# Redesigning a nanobody against an addiction module antitoxin

The target is an addiction module antitoxin from unclassified Acidobacteriota, possibly a single domain of it.

Target sequence: MLLYEVRIAASADKELAGLPRMLRERIIEKFDEISKDPRGTDSKKLDDAIYRVRVGDYRIVYHVNDAKRIVLVTRIRHRREVYRRS

Starting nanobody, numbered sequentially: QVQLVETGGGLVQAGGSLRLSCAASGSIDSIKAMGWFRQAPGKEREFVATINLEYGSTYYADSVKGRFTISRDNGKNMVYLQMHSLKPEDTAIYYCAAGKSNVVRFALTFDYWGQGTQVTVSS

Modelled complex:
């Protein structure tokens, strides 16, 4: 089975870099799981090709491109933060 | 702990070739990926090429695809970057990296870093 290639948008990368080390490591472990199955049982479909998972109090939003086998992580946000409309 | 030592950097004319080597030592059994990042003056460190040691998959930045080839020896202790058709924009310090994650495009997923080797491509 081929892995999905996990990529990260610049804003999400900066957000990940600012997290405490232990939480960052847990989130990276979740990325490993997503690379193997972007639609695992802990995922929630938000829209066409857009999914969310949770790690502690954080939500990770990502887009799945099955044709290219790419996952793009676009947000890593604390669940209490105000949503931004795109 | 893992130590990484890069060799093979230098000065080369545009269109030329270089081969970088990275020797890994220490507790290497936990390493799932190795590869190369580079940093040009005044820029952030950027992904160049990585190899997933568990699955054998290789990954390349779009800017180097078709020109650079990452490879490894059988024992995980050596990783190579063969660079062809070098351009002035390839000028950077090239860092070897090793990590415990299968996610291989982000500097943050790499736990161990070499000191870097300078590659300079003159026009």
């Amino acid at each position: 089975m081929l892995l999905y290639e996990v990529r990260i948008a610049a804003s999400a990368d900066k957000e990940l870099a600012g997290l405490p080390r232990m939480l960052r490591e847990r989130i990276i472990e979740k990325f490993d799981e997503i690379s193997k199955d972007p639609r695992g049982t802990d995922s929630k479909k938000l829209d066409d090709a857009i999914y969310r998972v949770r790690v502690g109090d954080y939500r990770i939003v990502y887009h799945v491109n099955d044709a290219k086998r790419i996952v793009l992580v676009t947000r890593i946000r604390h669940r209490r933060e105000v949503y931004r409309r795109s | 702990q893992v130590q990484l030592v890069e060799t093979g950097g230098g000065l080369v004319q545009a269109g030329g070739s270089l081969r970088l080597s990275c020797a890994a030592s220490g507790s290497i059994d936990s390493i799932k990926a190795m590869g190369w990042f580079r940093q040009a003056p005044g820029k952030e460190r950027e992904f160049v090429a990585t190899i997933n040691l568990e699955y054998g998959s290789t990954y390349y930045a779009d800017s180097v695809k078709g020109r650079f080839t990452i490879s490894r020896d059988n024992g995980k202790n050596m990783v190579y970057l063969q660079m062809h058709s070098l351009k002035p924009e390839d000028t950077a310090i090239y860092y070897c990296a090793a990590g415990k994650s299968n996610v291989v495009r982000f500097a943050l997923t790499f736990d161990y870093w070499g000191q870097g080797t300078q590659v300079t491509v003159s026009s």

Every structure and effect described here was computed, and none was confirmed by experiment.

1. With Y55D and T109M added to the starting design, our first template, the predicted result was a loss of binding. The binder's Tyr55, in CDR2, had rested against the target's Leu3, while Thr109 in CDR3 lay against the target's Ile28. The mutant could not be placed reliably, so its contacts were unknown. Aspartate is a poor partner for a greasy leucine and methionine needs more room than threonine, so either change could have been responsible.

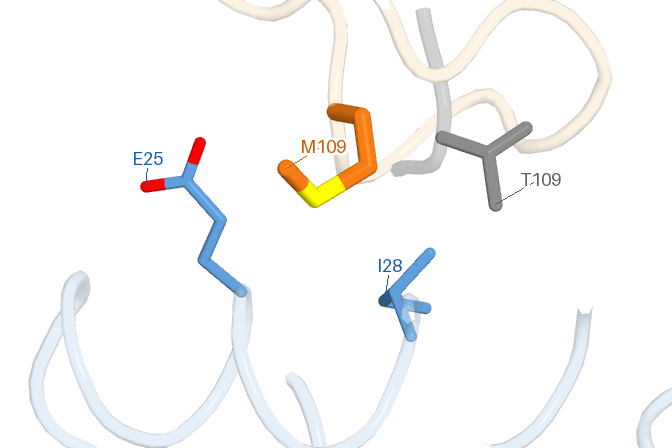
T109M beside the target's Glu25 and Ile28, with the old side chain in gray, the new one in orange and target residues in blue. Here and below, any dashes link polar atoms that lie close in one sampled model; the discussion ignores those that don't recur across predictions.

2. Relative to the template, V103R with F106L was likely detrimental to binding. In CDR3, Val103 had nestled against the target's Val6, Phe31 and Asp32, and Phe106 against its Ile8 and Phe31. Again, no dependable pose emerged. A long, charged arginine seemed an awkward fit for the valine's largely hydrophobic site, although its effect could not be separated from the leucine's.

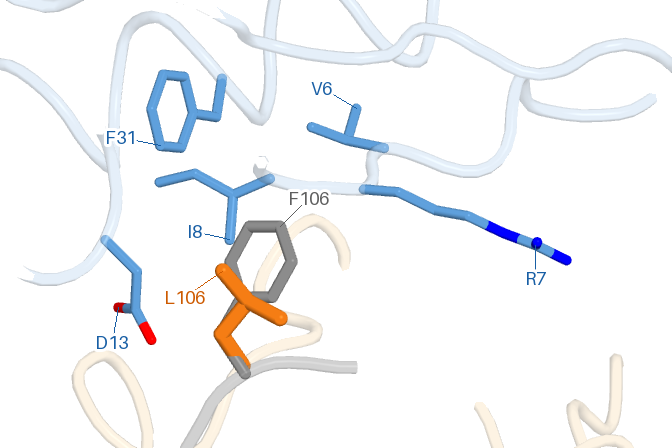
F106L overlaid on the template's pose, with the target's Val6, Arg7, Ile8, Asp13 and Phe31.

3. With R105K and F106M, the binder's modelled hold on the target loosened. Arg105 of CDR3 had lain along a target strand, forming a salt bridge with Glu5 while sitting close to the like-charged Arg7. Lysine keeps the charge but lacks arginine's broad, flat tip, and methionine swaps the ring at 106 for a flexible chain. The mutant's placement was too uncertain to show which mattered.

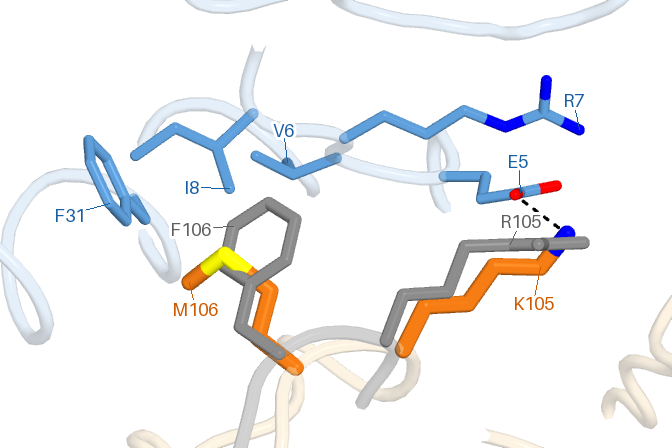
R105K and F106M near the target's Glu5, Val6, Arg7, Ile8 and Phe31.

4. Compared with the template, the binder carrying F106S alone showed a large gain in predicted affinity. It gave up the phenylalanine's contacts with the target's Ile8 and Phe31, and the serine formed a hydrogen bond with Asp13 on a target helix. A small polar residue apparently suited this spot beside a carboxylate better than a bulky hydrophobic one. This mutant became the template.

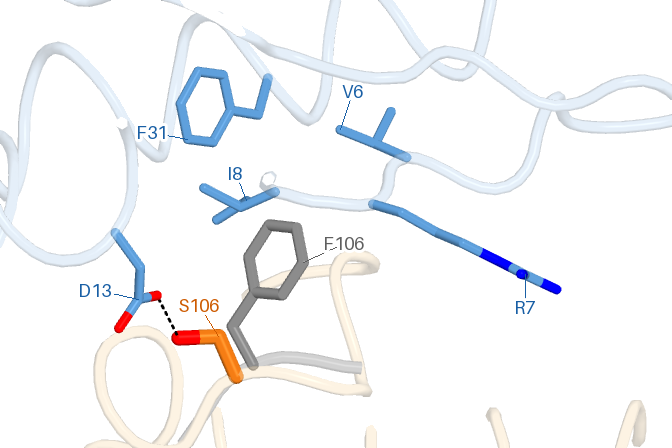
F106S among the target's Val6, Arg7, Ile8, Asp13 and Phe31.

5. When the binder took on L53W and N102L, the computed result was an improvement in binding. Position 53, in CDR2, made no consistent contact as either residue. In CDR3, Leu102 kept the asparagine's contact with the target's Leu3 and its backbone hydrogen bond to Asp32, which needs no particular side chain, and added packing against Asp32 and Lys36. The binder's Lys32, in CDR1, also gained a salt bridge to the target's Asp32. The leucine's broader packing was a plausible cause, but it was never tested alone. Both changes were carried forward.

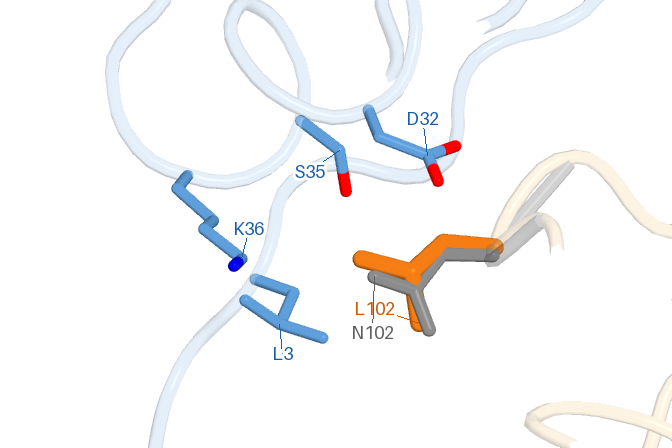
N102L with the target's Leu3, Asp32, Ser35 and Lys36.

6. The pair I28L and N52L was predicted to be highly beneficial relative to the template. The changed residues' own contacts did not explain this: the binder's position 28, in CDR1, had no stable contact before or after, and position 52, in CDR2, only grazed the target's Leu3 in both forms. Elsewhere, the binder's Val104 settled against the target's Glu5, and its Lys32 no longer sat near the like-charged Lys36 of the target. The benefit may have come indirectly, through the seating of the loops. Both changes joined the template.

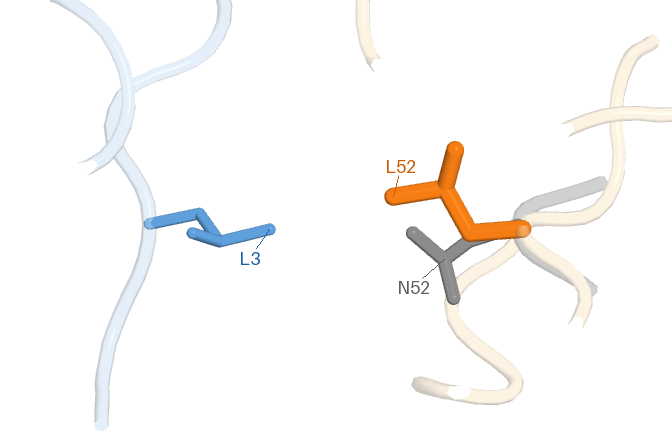
N52L next to the target's Leu3.

7. With V104P and A107V, both in CDR3, the predicted grip on the target loosened sharply. The binder adopted a different pose, in which Pro104 had lost the valine's contact with the target's Glu5 and merely brushed its Ile28 and Asp32. Position 107 made no lasting contact either way. Proline restricts the backbone and removes an amide hydrogen, so it may have reshaped the loop, though the extra bulk at 107 could also have contributed.

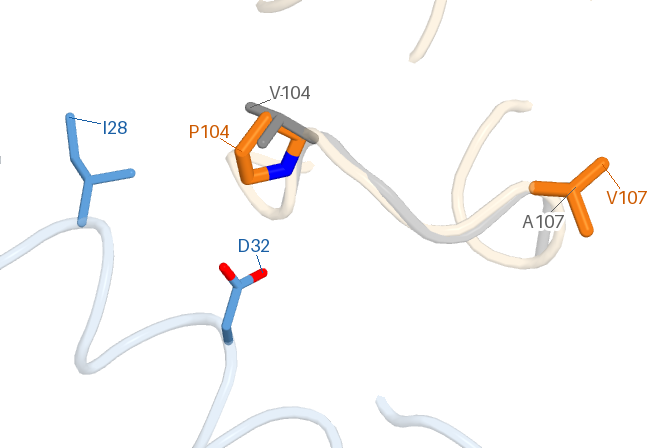
V104P and A107V in superimposed models, with the target's Ile28 and Asp32.

8. Against the template, the mutant carrying S101K and L108Y showed a large loss of computed affinity. In CDR3, Lys101 traded the serine's hydrogen bond to the target's Asp32 for a salt bridge to Glu25 and packing against Ile28 and Asp32. Leu108 had rested on the target's Leu16 and Ala17, whereas Tyr108 hydrogen-bonded to Asp13 and touched Leu16 and Ile28. Meanwhile, the binder's Leu102 lost its contact with Leu3, Val104 left Glu5, and Ser106 lost its bond to Asp13. The larger side chains seemed to win their new contacts at the expense of the rest of the loop.

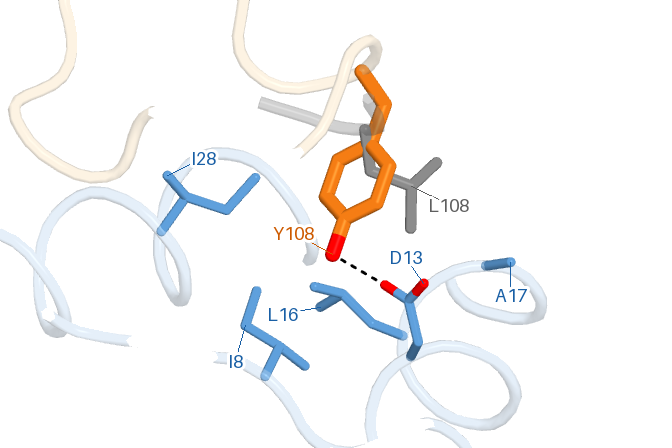
L108Y with the target's Ile8, Asp13, Leu16, Ala17 and Ile28.

9. Giving the binder Y59I and L108G resulted in a steep predicted loss of binding. Tyr59 of CDR2 had leaned on the target's Glu5, but the pose changed and Ile59 only skimmed the target's Glu25 and Glu29. Gly108, with no side chain, kept nothing of the leucine's contact with Leu16 and Ala17. Losing supports on both a strand and a helix of the target probably unseated the binder, with each change's share unknown.

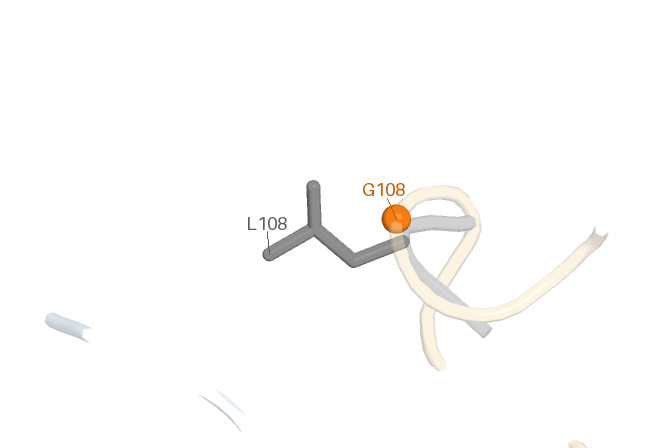
L108G in superimposed models, with no target residue near enough to draw.

10. Relative to the template, V104P with S106Q was likely very detrimental to binding. The pose shifted, leaving Pro104 against the target's Ile28 instead of Glu5, and Gln106 against its Leu3, without the serine's bond to Asp13. Both mutants containing Pro104 had now changed pose, which cast suspicion on the proline, though it was never tried alone. Glutamine is polar but may have been too long to stand in for serine.

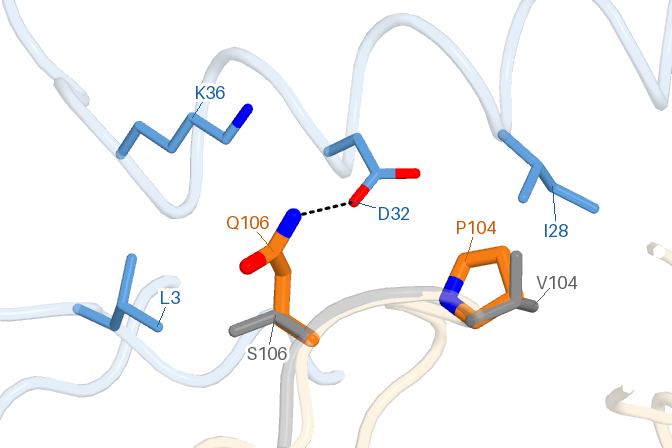
S106Q and V104P in superimposed models, with the target's Leu3, Ile28, Asp32 and Lys36.

11. With K32Y and S101A, the binder's expected hold on the target weakened greatly. Both original residues had engaged the target's Asp32, the binder's Lys32 through a salt bridge and Ser101 through a hydrogen bond. These changes removed the positive charge and the serine hydroxyl together, and no trustworthy pose was found. The result suggested that this aspartate needed its polar partners, without showing which counted more.

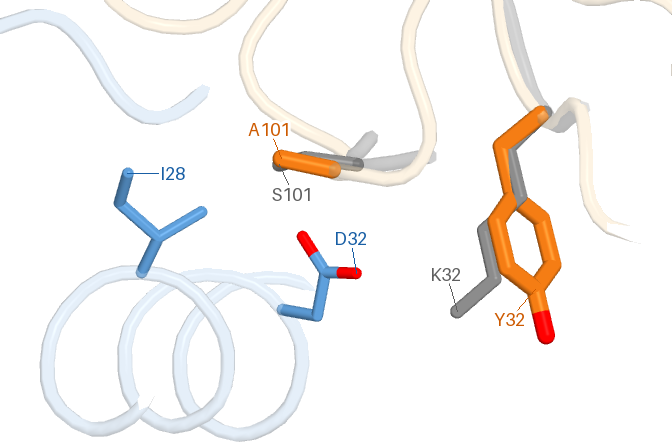
K32Y and S101A overlaid on the template's pose, with the target's Ile28 and Asp32.

12. Compared with the template, the binder carrying only S101F showed a major loss of predicted affinity. Phenylalanine puts a large ring where the serine had offered a hydroxyl to the target's Asp32, and the mutant could not be positioned with any certainty. Here a single change isolated the position. Together with the lysine and alanine mutants, it suggested that 101 needed to be both small and able to hydrogen-bond.

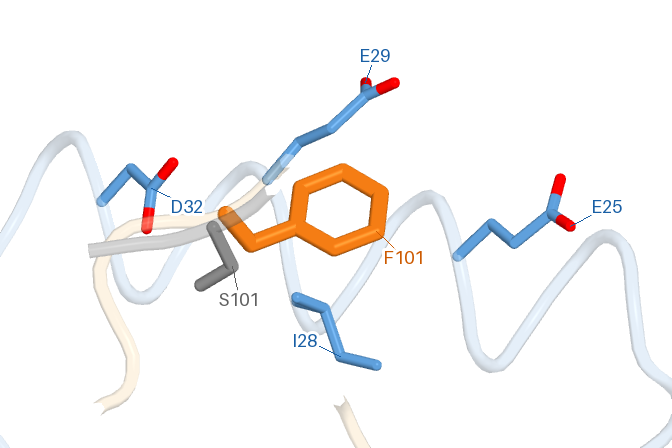
S101F overlaid on the template's pose, with the target's Glu25, Ile28, Glu29 and Asp32.

13. When the binder took on R105S and S106T, the modelled result was much weaker binding. Thr106 preserved the hydrogen bond to the target's Asp13 and added contact with Ile8. Ser105, however, scarcely reached the target's Val6, giving up the arginine's salt bridge to Glu5 and its packing along the strand. The binder's Val104 also came away from Glu5. Losing the arginine looked the likelier cause, even though this removed a like charge from beside the target's Arg7.

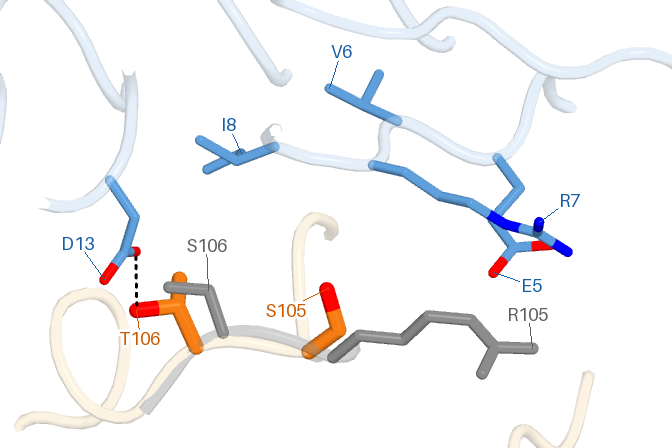
R105S and S106T with the target's Glu5, Val6, Arg7, Ile8 and Asp13.

14. On its own, V103A was predicted to be severely detrimental relative to the template. The valine had sat against Val6 on the target's strand and Phe31 on its helix. Alanine still touched Val6 and met Asp32, but lost Phe31, and the binder took up a different pose. The valine's branched side chain probably filled the space between strand and helix and helped fix the binder's orientation.

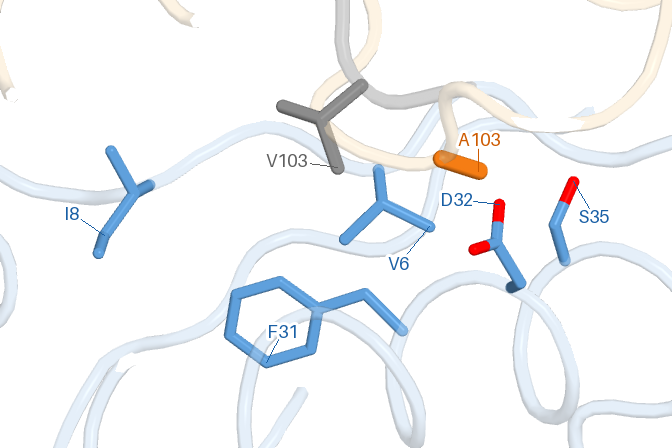
V103A with the target's Val6, Ile8, Phe31, Asp32 and Ser35.

15. With A33V, the binder's computed hold on the target was essentially unchanged. This CDR1 position had no regular contact with the target as either alanine or valine. The hydrogen bond from the binder's Ser106 to the target's Asp13 disappeared at no evident cost, hinting that serine's earlier advantage owed something to shedding the phenylalanine's bulk. The template kept its alanine.

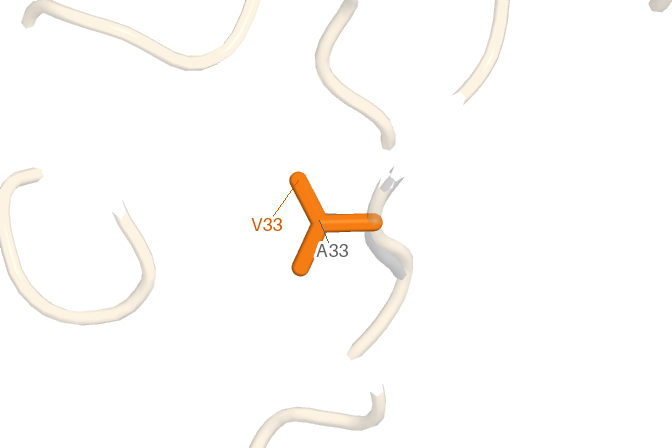
A33V, with no target residue near enough to draw.

16. Against the template, the mutant carrying L52Y and Y55V showed a large drop in predicted affinity. In CDR2, Leu52 had grazed the target's Leu3 and Tyr55 had packed against it, but neither replacement kept a stable contact. The binder's Val103 gained contact with the target's Ile8, while Val104 lost Glu5 and the binder's Lys32 again approached the target's Lys36. Valine may have been too short to reach Leu3, or the tyrosine at 52 may have disturbed the loops.

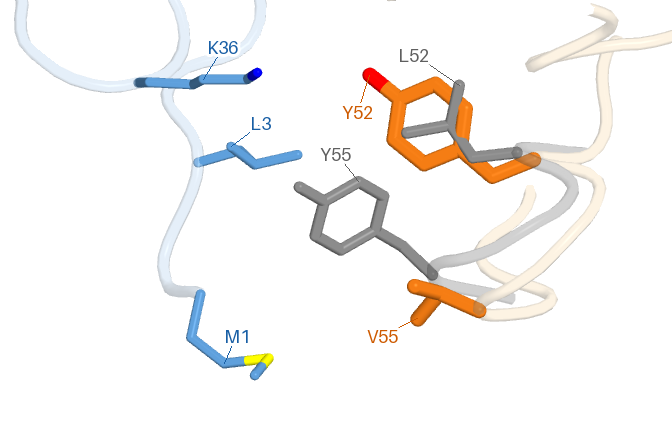
Y55V and L52Y near the target's Met1, Leu3 and Lys36.

The best design was the sixth mutant, which combined I28L, N52L, L53W, N102L and F106S. It had a confidently modelled interface and was predicted to bind far better than the starting nanobody.

Final sequence: QVQLVETGGGLVQAGGSLRLSCAASGSLDSIKAMGWFRQAPGKEREFVATILWEYGSTYYADSVKGRFTISRDNGKNMVYLQMHSLKPEDTAIYYCAAGKSLVVRSALTFDYWGQGTQVTVSS

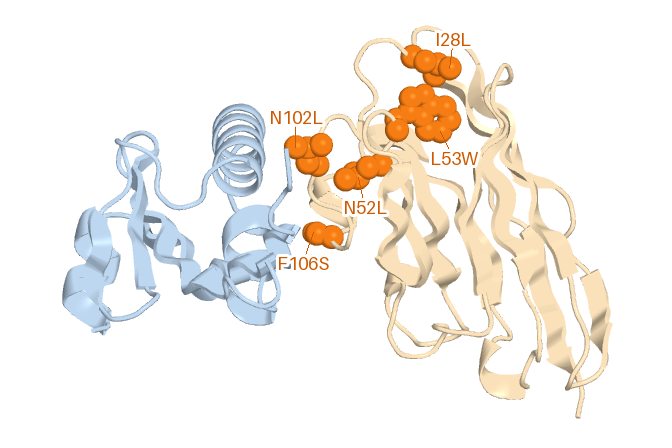
The final complex, with the target in pale blue, the binder in pale orange and the side chains that differ from the start as orange spheres.

For this target, the predictions favored an interface carried mainly by the binder's CDR3. Single changes gave the clearest preferences: serine at 101 to hydrogen-bond with the target's Asp32, a hydrophobic side chain larger than alanine at 103 against Val6 and Phe31, and a small polar residue rather than phenylalanine at 106 near Asp13.

Paired changes gave more tentative support to leucine at 102 beside the target's Leu3 and Lys36, valine at 104 and arginine at 105 along Glu5, leucine at 108 on Leu16 and Ala17, and threonine at 109 on Ile28. Outside CDR3, the favored design used its Lys32 to pair with the target's Asp32, and tyrosines at 55 and 59 to cover Leu3 and Glu5. Its Leu28, Leu52 and Trp53 had no clear contact role.

The predictions argued against bulk at binder position 101 and shrinking 103 and, less certainly, against proline at 104, trimming 105 or 108, and pulling CDR2 away from the target's Leu3. They also gave no reason to chase a new salt bridge or hydrogen bond at the cost of the loop's existing fit.